The target is an Ada DNA repair metal-binding domain-containing protein from Bacillota.

Target sequence: MEREEKIKAVKNKDKRYDGQFFVAVKSTKIVCCPSCSSRTPLEKNIVFFDTLEEALINGYRPCKRCKPEMI

Starting antibody Fv, with heavy (HC) and light (LC) chains each numbered sequentially: VH: DVQLVESGGGLVQPGGSRKLSCSASGFTFSDYAMHWVRQAPEKGLEWVAYIIRSGKVAYYADTVKGRFTISRDDPKNTLFLQMTSLRSEDTAMYYCVRWKDSLHEPPELFWGQGTTLTVSS VL: DIVMTQATSSVPVTPGESVSISCRSSKSVQDDYGTSSLYWFLQRPGQSPQLLIYRASNRYSGVPDRFSGSGSGTAFTLTISRLEAEDVGVYYCMQGWETPYTFGAGTKLELK

The two are predicted to dock like this:
């Protein structure tokens, strides 16, 4: 998926993409699923990862709300 | 039907080692993070560890960190808990737990039958 | 670690009565949107725990409507109306907000 498509999925809270890519937020160091009900972060702060473990290795921690490690 | 069947418990001496197994059936095992929870007769329920779907990252309670290793063999639908440097306070019924909690849906939370570990000198 | 406290360890009960079980957390288990990650389990003698209530007040599939959960943040109550003999066992609350996930010590319901 292109970055623009991933951004749209995040803005729409689209749960069809949960587990397919992960939404890391640079400013908070939190990684979420695309459907996370938390406030959508600014696009410039978003880093996408194809796997949760890539996000974790890069120093991001799982979101307590959407619990991407359980999806 | 979801089934989780633990095995490998029994009597072990303090300082010893033991590997617990959990055989899973009735679902796609590789789609789930898996957990161990233990229950001591006098101390109640304690979450022990979980491992993410890929098997590459695990989390541990402080009480077992450095002594226990959680792992999974997805082709065999099996979850493991390798325990070393066992102490009397590790005496418990150990449960394998499938737990998925998504804010958009009811949680999926299933417990196995348990296997008893007794650490006694 | 978030400490979960169930102040009452045992309650003698009679079928037909209503009973409430309390649970408190040492720290809020509520997110910024008002959802509390609080679970209730029943463990009947000789059985594994079974889920009754999730997110403080939602009954899990197949759980009778005589079970209801209430509360938010740090204080929670499980209420069983018109108790049946099969409802005896140990009731645990658990927080699923942050690791390590933690349980209360349990409240045992026993027939008088």
């Amino acid at each position: 998926m292109e970055r623009e498509e991933k951004i749209k999925a995040v803005k729409n809270k689209d749960k069809r993409y949960d587990g397919q890519f992960f939404v890391a937020v640079k400013s908070t160091k939190i990684v979420c699923c695309p459907s996370c009900s938390s406030r959508t972060p600014l696009e410039k702060n978003i880093v996408f990862f194809d796997t949760l473990e890539e996000a974790l290795i890069n120093g991001y921690r799982p979101c307590k709300r959407c619990k991407p490690e359980m999806i | 039907d979801v089934q989780l069947v633990e095995s490998g418990g029994g009597l072990v001496q303090p300082g010893g080692s033991r590997k617990l197994s959990c055989s899973a059936s009735g679902f796609t095992f590789s789609d789930y993070a898996m957990h161990w929870v233990r229950q001591a007769p006098e101390k109640g329920l304690e979450w022990v560890a979980y491992i993410i779907r890929s098997g590459k990252v695990a989390y541990y309670a402080d009480t077992v960190k450095g002594r226990f290793t959680i792992s999974r063999d997805d082709p065999k639908n099996t979850l493991f808990l390798q325990m070393t440097s066992l102490r009397s306070e590790d005496t418990a019924m150990y449960y394998c737990v499938r737990w998925k909690d998504s804010l958009h849906e009811p949680p999926e939370l299933f417990w196995g039958q348990g296997t008893t570990l007794t650490v006694s000198s | 670690d978030i400490v979960m406290t169930q102040a009452t360890s045992s309650v003698p009960v009679t079928p037909g009565e209503s009973v409430s079980i309390s649970c408190r957390s040492s720290k809020s288990v509520q997110d910024d949107y008002g959802t509390s990650s609080l679970y209730w389990f029943l463990q009947r003698p000789g059985q594994s725990p079974q889920l009754l209530i999730y997110r403080a007040s939602n009954r899990y599939s197949g759980v009778p409507d005589r079970f209801s959960g209430s509360g938010s943040g740090t204080a929670f109550t499980l209420t069983i109306s018109r108790l049946e003999a099969e409802d005896v066992g140990v009731y645990y609350c658990m927080q699923g907000w942050e690791t390590p996930y933690t349980f209360g010590a349990g409240t045992k319901l026993e027939l008088k």

Every structure and binding effect here is a computer prediction rather than a measurement.

With HC Y50->I and HC V57->Y, does the starting antibody become less sticky toward the target? No, it is predicted to become stickier, and this variant becomes the template. HC I50 keeps the contact with target E69. HC Y57 gives up target E53 but lies against both L56 and I57, a hydrophobic helical patch that plausibly suits a ring. HC A33 and I52 also gain contacts, with target M70 and L52 respectively.

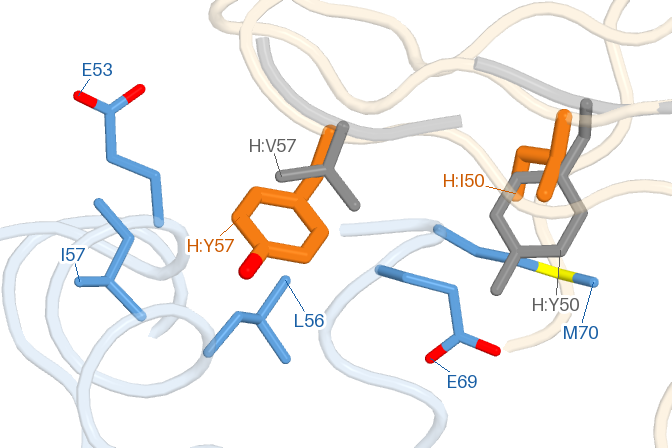
HC V57->Y and Y50->I near target E53, L56, I57, E69 and M70, with old side chains gray, new ones orange and target residues blue. These views use one predicted model apiece and draw its polar contacts as dashes; the text goes by what most predictions agree on, which may be fewer bonds.

Do HC Y57->T and LC D31->Y tend to improve or spoil binding? They are predicted to spoil it badly, so the template stays. The variant has no reliable placement on the target. It gives up both the ring against target L56 and I57 and a salt bridge to target R65, and either loss could matter.

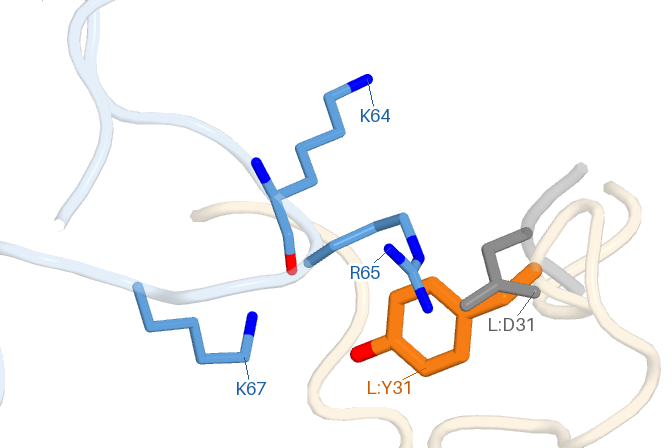
LC D31->Y, laid onto the template's pose, near target K64, R65 and K67.

Is binding increased, decreased or unchanged by HC D101->Y, HC H104->Y and LC G96->L? It is predicted to increase, and all three enter the template. HC D101 only grazed the target, whereas the tyrosine lies against target R65, C66, K67 and M70 and hydrogen-bonds to the backbone of R65 and M70. HC Y104 keeps a bond to the target S35 backbone. LC L96 retains its backbone bond to target K67 and adds packing against K67 and M70. Fuller coverage of this loop probably helps, though no single mutation can be credited.

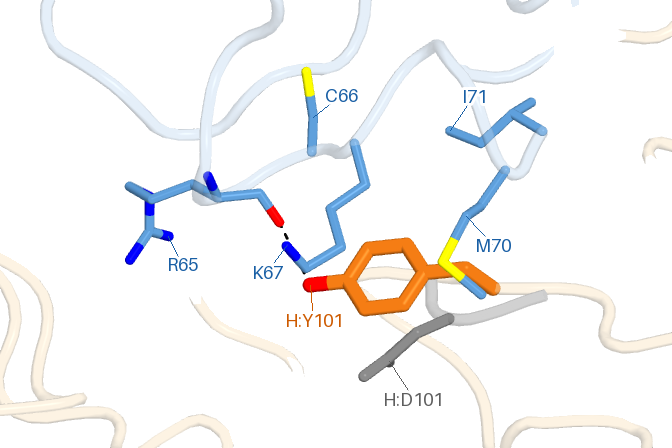
HC D101->Y near target R65, C66, K67, M70 and I71.

Does the variant with HC W99->Y, HC Y101->F and LC Y101->L grip less well? Yes, its predicted grip is weaker, and it is set aside. All three positions still touch target M70, but the hydrogen bonds from HC Y101 to the target R65 backbone and from LC Y101 to target E69 disappear. This suggests that the tyrosine hydroxyls contribute alongside the rings.

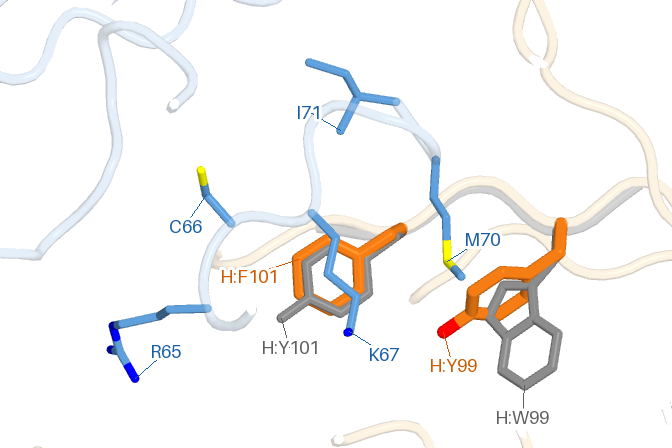
HC Y101->F and W99->Y near target R65, C66, K67, M70 and I71.

Would HC A33->P, HC E105->L and LC E98->D help or harm binding? The prediction is neither, so the template is retained. Proline still meets target M70, and the shorter LC acid still pairs with target K64. The HC salt bridge to target K15 goes, but so does the close approach of LC K27 to target K64. These effects may be small or may cancel.

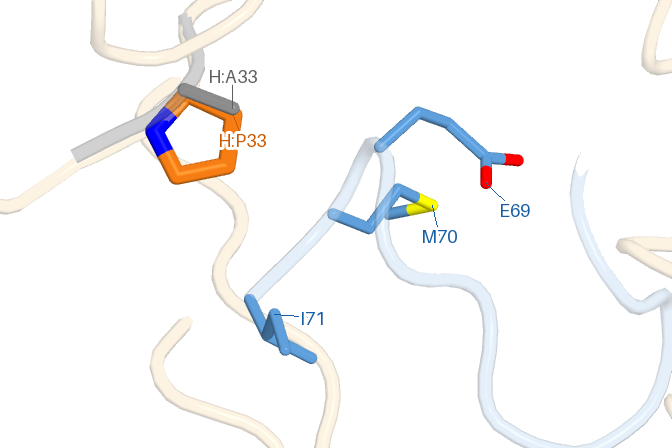
HC A33->P near target E69, M70 and I71.

How would you classify the effect of HC S54->G, Y101->E and L103->F on binding? It is a predicted decrease, and none is kept. HC F103 extends its contacts to target S35 and S37. However, HC G54 loses the hydrogen bond to target E53, and HC E101 no longer reaches target R65 or C66. A flexible acid seems a poor substitute for the ring, even beside basic residues.

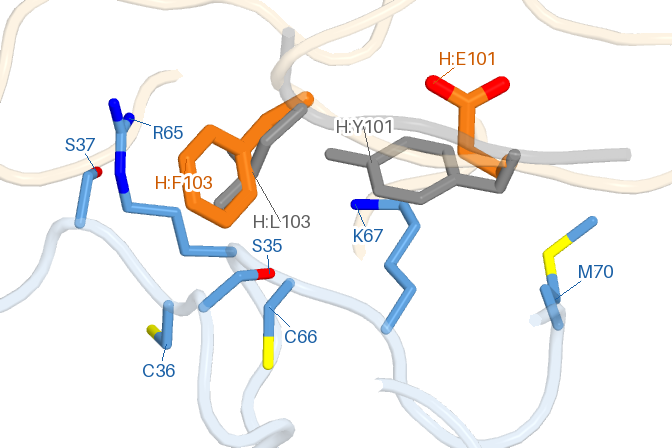
HC Y101->E and L103->F near target S35, C36, S37, R65, C66, K67 and M70.

With LC D31->E and LC L96->H, is the antibody less sticky? Yes, far less in the prediction, and the template stands. No dependable pose emerges. Glutamate keeps the charge that paired with target R65 but is longer, while histidine puts a polar ring where leucine met target K67 and M70. Either could disturb the fit.

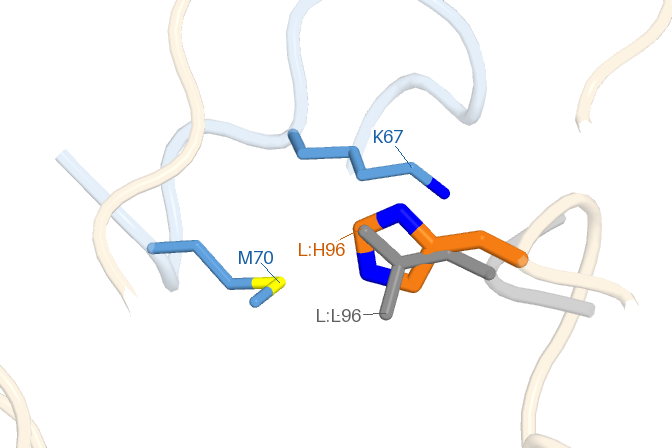
LC L96->H near target K67 and M70.

Do HC R53->V, LC W97->Y and LC Y101->D improve or spoil binding? They spoil predicted binding severely and are dropped. HC V53 hardly reaches target I71. LC Y97 only brushes target K64 and K67, where tryptophan made packing and backbone contacts. LC D101 lets go of target E69 and M70, and its charge may be unwelcome near E69.

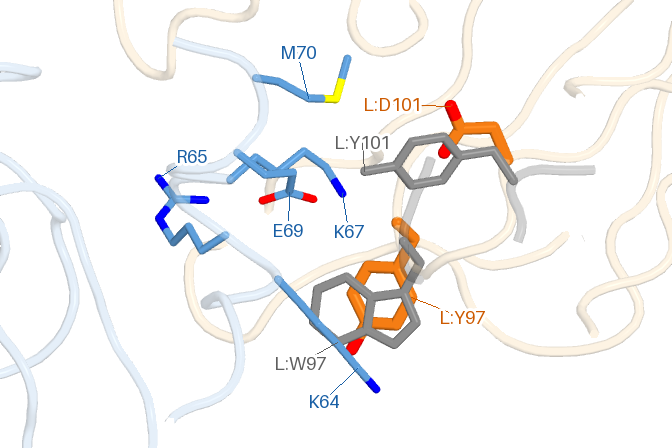
LC W97->Y and Y101->D near target K64, R65, K67, E69 and M70.

Does binding rise, fall or hold with HC R53->I and HC Y104->F? It is predicted to fall, leaving the template unchanged. Isoleucine makes scant contact with target I71, which arginine leaned on. Phenylalanine, lacking a hydroxyl, loses the bond to the target S35 backbone and touches S37 instead. A hydrogen-bond donor, histidine or tyrosine, seems to suit HC 104.

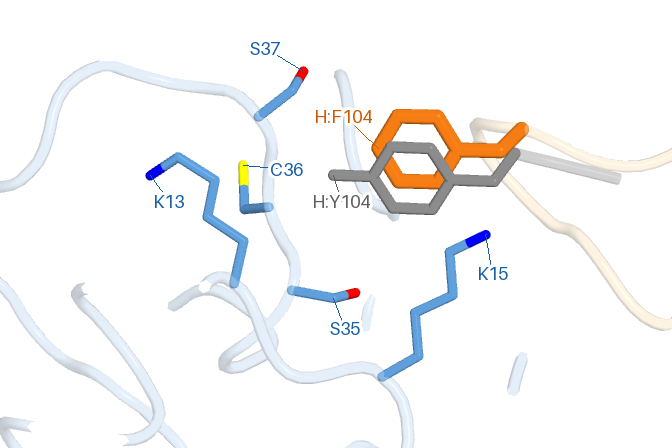
HC Y104->F near target K13, K15, S35, C36 and S37.

Do HC K56->N, LC Y33->E and LC T99->I make the antibody less sticky? No, it is modelled as stickier, and this becomes the template. LC E33 trades contacts with target S38 and R39 for a salt bridge to R65, joining LC D31 around that positive charge. LC I99 reaches target E69, where threonine had no stable contact. HC N56 forms a backbone hydrogen bond to target E53, while HC S54 loses its bond there. The added charge pairing and packing may share the credit.

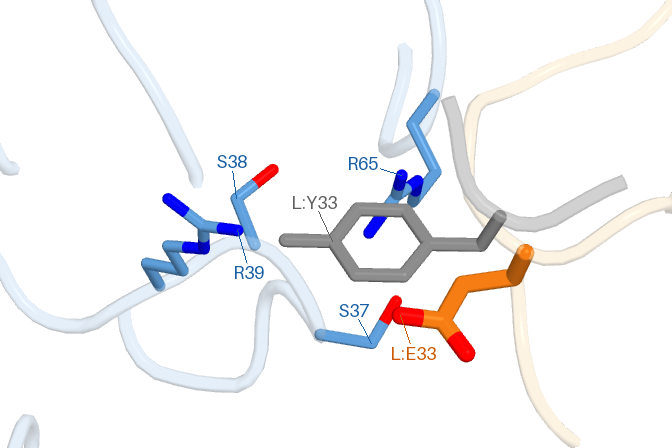
LC Y33->E near target S37, S38, R39 and R65.

Are HC I50->S and LC D31->S likely to help or hurt? They hurt predicted binding greatly and are not adopted. These small polar side chains lose the packing against target E69 and the salt bridge to target R65, respectively. HC Y57 also slips off target I57. The acid at LC 33 is apparently not enough to compensate.

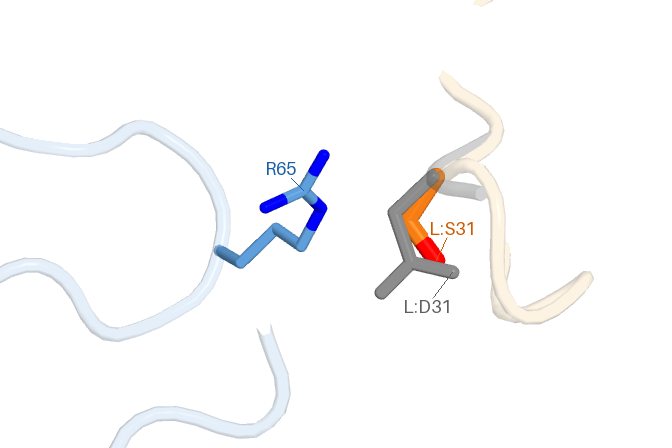
LC D31->S near target R65.

Is binding increased, decreased or unchanged by LC D31->G, L96->M and Y101->D? It is sharply decreased in the prediction, so the template remains. With no trustworthy pose, the new contacts are unknown. The original residues held target R65, K67, E69 and M70, so much of the light chain's hold on that loop is altered at once.

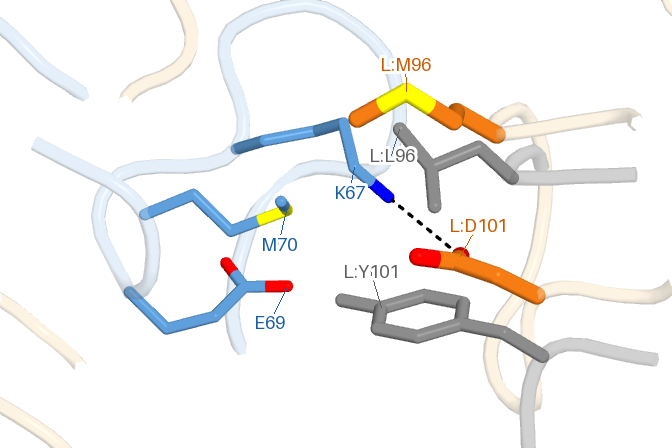
LC L96->M and Y101->D near target K67, E69 and M70.

Does the antibody lose stickiness with HC Y104->L and LC Y101->A? Yes, a large loss is predicted, and both tyrosines stay. HC L104 no longer holds target K15 or S35, and LC A101 no longer holds target K67, E69 or M70. Several contacts of the second HC binding loop vanish too, suggesting that the tyrosines help position the whole antibody.

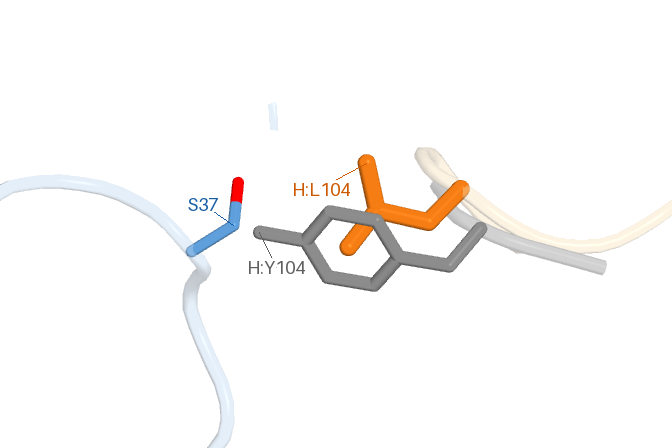
HC Y104->L near target S37, with the template laid onto the new pose.

Do HC Y57->W, HC Y101->L and LC E98->S tend to improve or spoil binding? They are expected to spoil it heavily, and the template is kept. The variant's placement is uncertain. It removes the ring spanning target R65 to M70 and the salt bridge to target K64, and tryptophan may be too bulky against target L56 and I57.

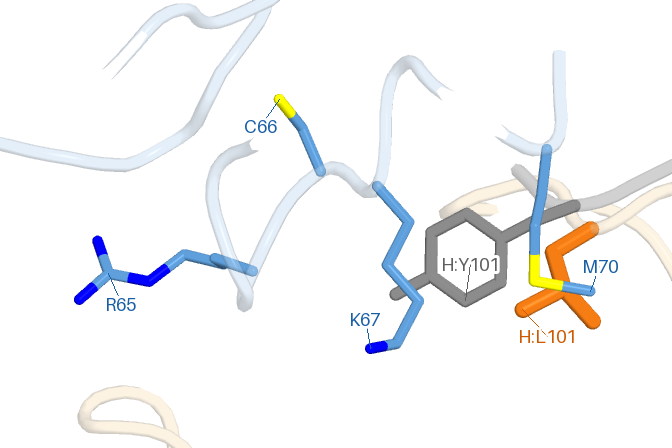
HC Y101->L near target R65, C66, K67 and M70.

How would you classify HC R53->N, HC K100->W and LC E33->N? They give a steep predicted decrease and are discarded. HC W100 gains packing against target I71, which HC 53 only skims before and after. Neutral LC N33 bonds to target S37 instead of pairing with R65, and LC I99 leaves target E69. The lost salt bridge is a plausible cause, though it is not tested alone.

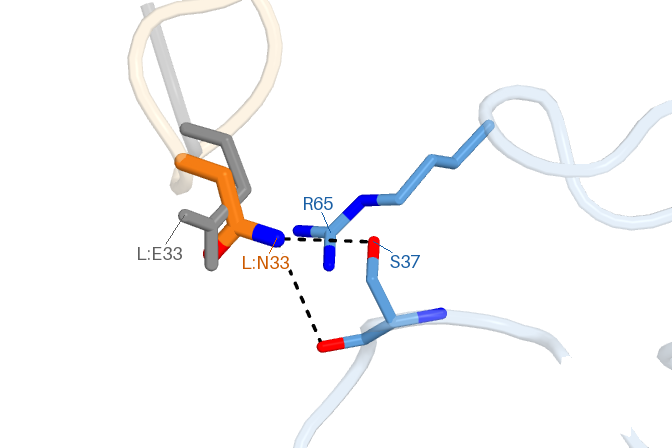
LC E33->N near target S37 and R65.

With HC I50->D, Y57->G and W99->D, does the antibody become less sticky? Yes, it is predicted to be much less sticky, and the template holds. No convincing pose is found. Side chains that covered target E69, L56, I57 and M70 give way to glycine and two acids, probably stripping away packing and inviting repulsion from E69.

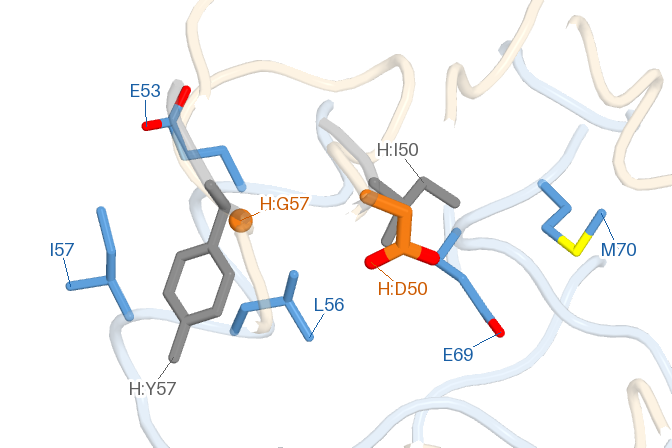
HC Y57->G and I50->D, laid onto the template's pose, near target E53, L56, I57, E69 and M70.

The best design carries HC Y50->I, K56->N, V57->Y, D101->Y and H104->Y with LC Y33->E, G96->L and T99->I. It has a confidently modelled interface and far better predicted binding than the starting antibody.

Final sequence: VH: DVQLVESGGGLVQPGGSRKLSCSASGFTFSDYAMHWVRQAPEKGLEWVAIIIRSGNYAYYADTVKGRFTISRDDPKNTLFLQMTSLRSEDTAMYYCVRWKYSLYEPPELFWGQGTTLTVSS VL: DIVMTQATSSVPVTPGESVSISCRSSKSVQDDEGTSSLYWFLQRPGQSPQLLIYRASNRYSGVPDRFSGSGSGTAFTLTISRLEAEDVGVYYCMQLWEIPYTFGAGTKLELK

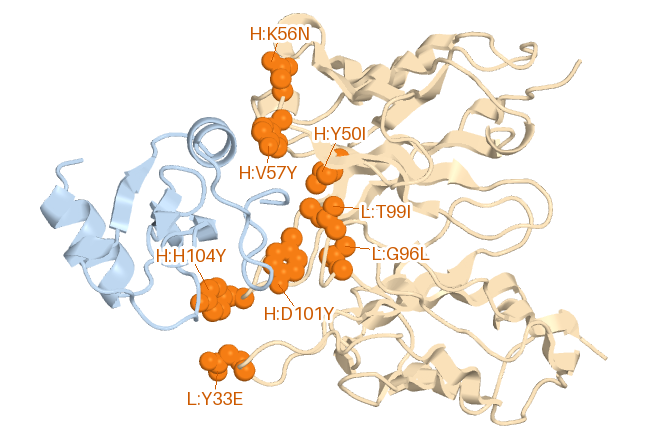
The final complex, with the target pale blue, the antibody pale orange and side chains that differ from the start as orange spheres.

The predictions favor a binder centered on the target loop from K64 to M70. Its basic residues suit acidic partners: LC D31, D32 and E33 around target R65, and LC E98 beside target K64. Target K67 and M70 suit large aromatic or aliphatic side chains, with HC Y101, LC L96 and LC Y101 covering both and HC W99 covering M70. Isoleucines at HC 50 and LC 99 flank target E69.

Tyrosine is favored where a ring can both pack and hydrogen-bond: HC 101 to the target R65 backbone, HC 104 to the target S35 backbone, and LC 101 to target E69. At HC 57, it covers target L56 and I57.

The predictions argue against replacing these tyrosines, shrinking the hydrophobic contacts, placing acids near target E69, or changing HC R53 or LC D31, the latter even to glutamate. Because every round combines mutations, each of these single-position preferences is an inference.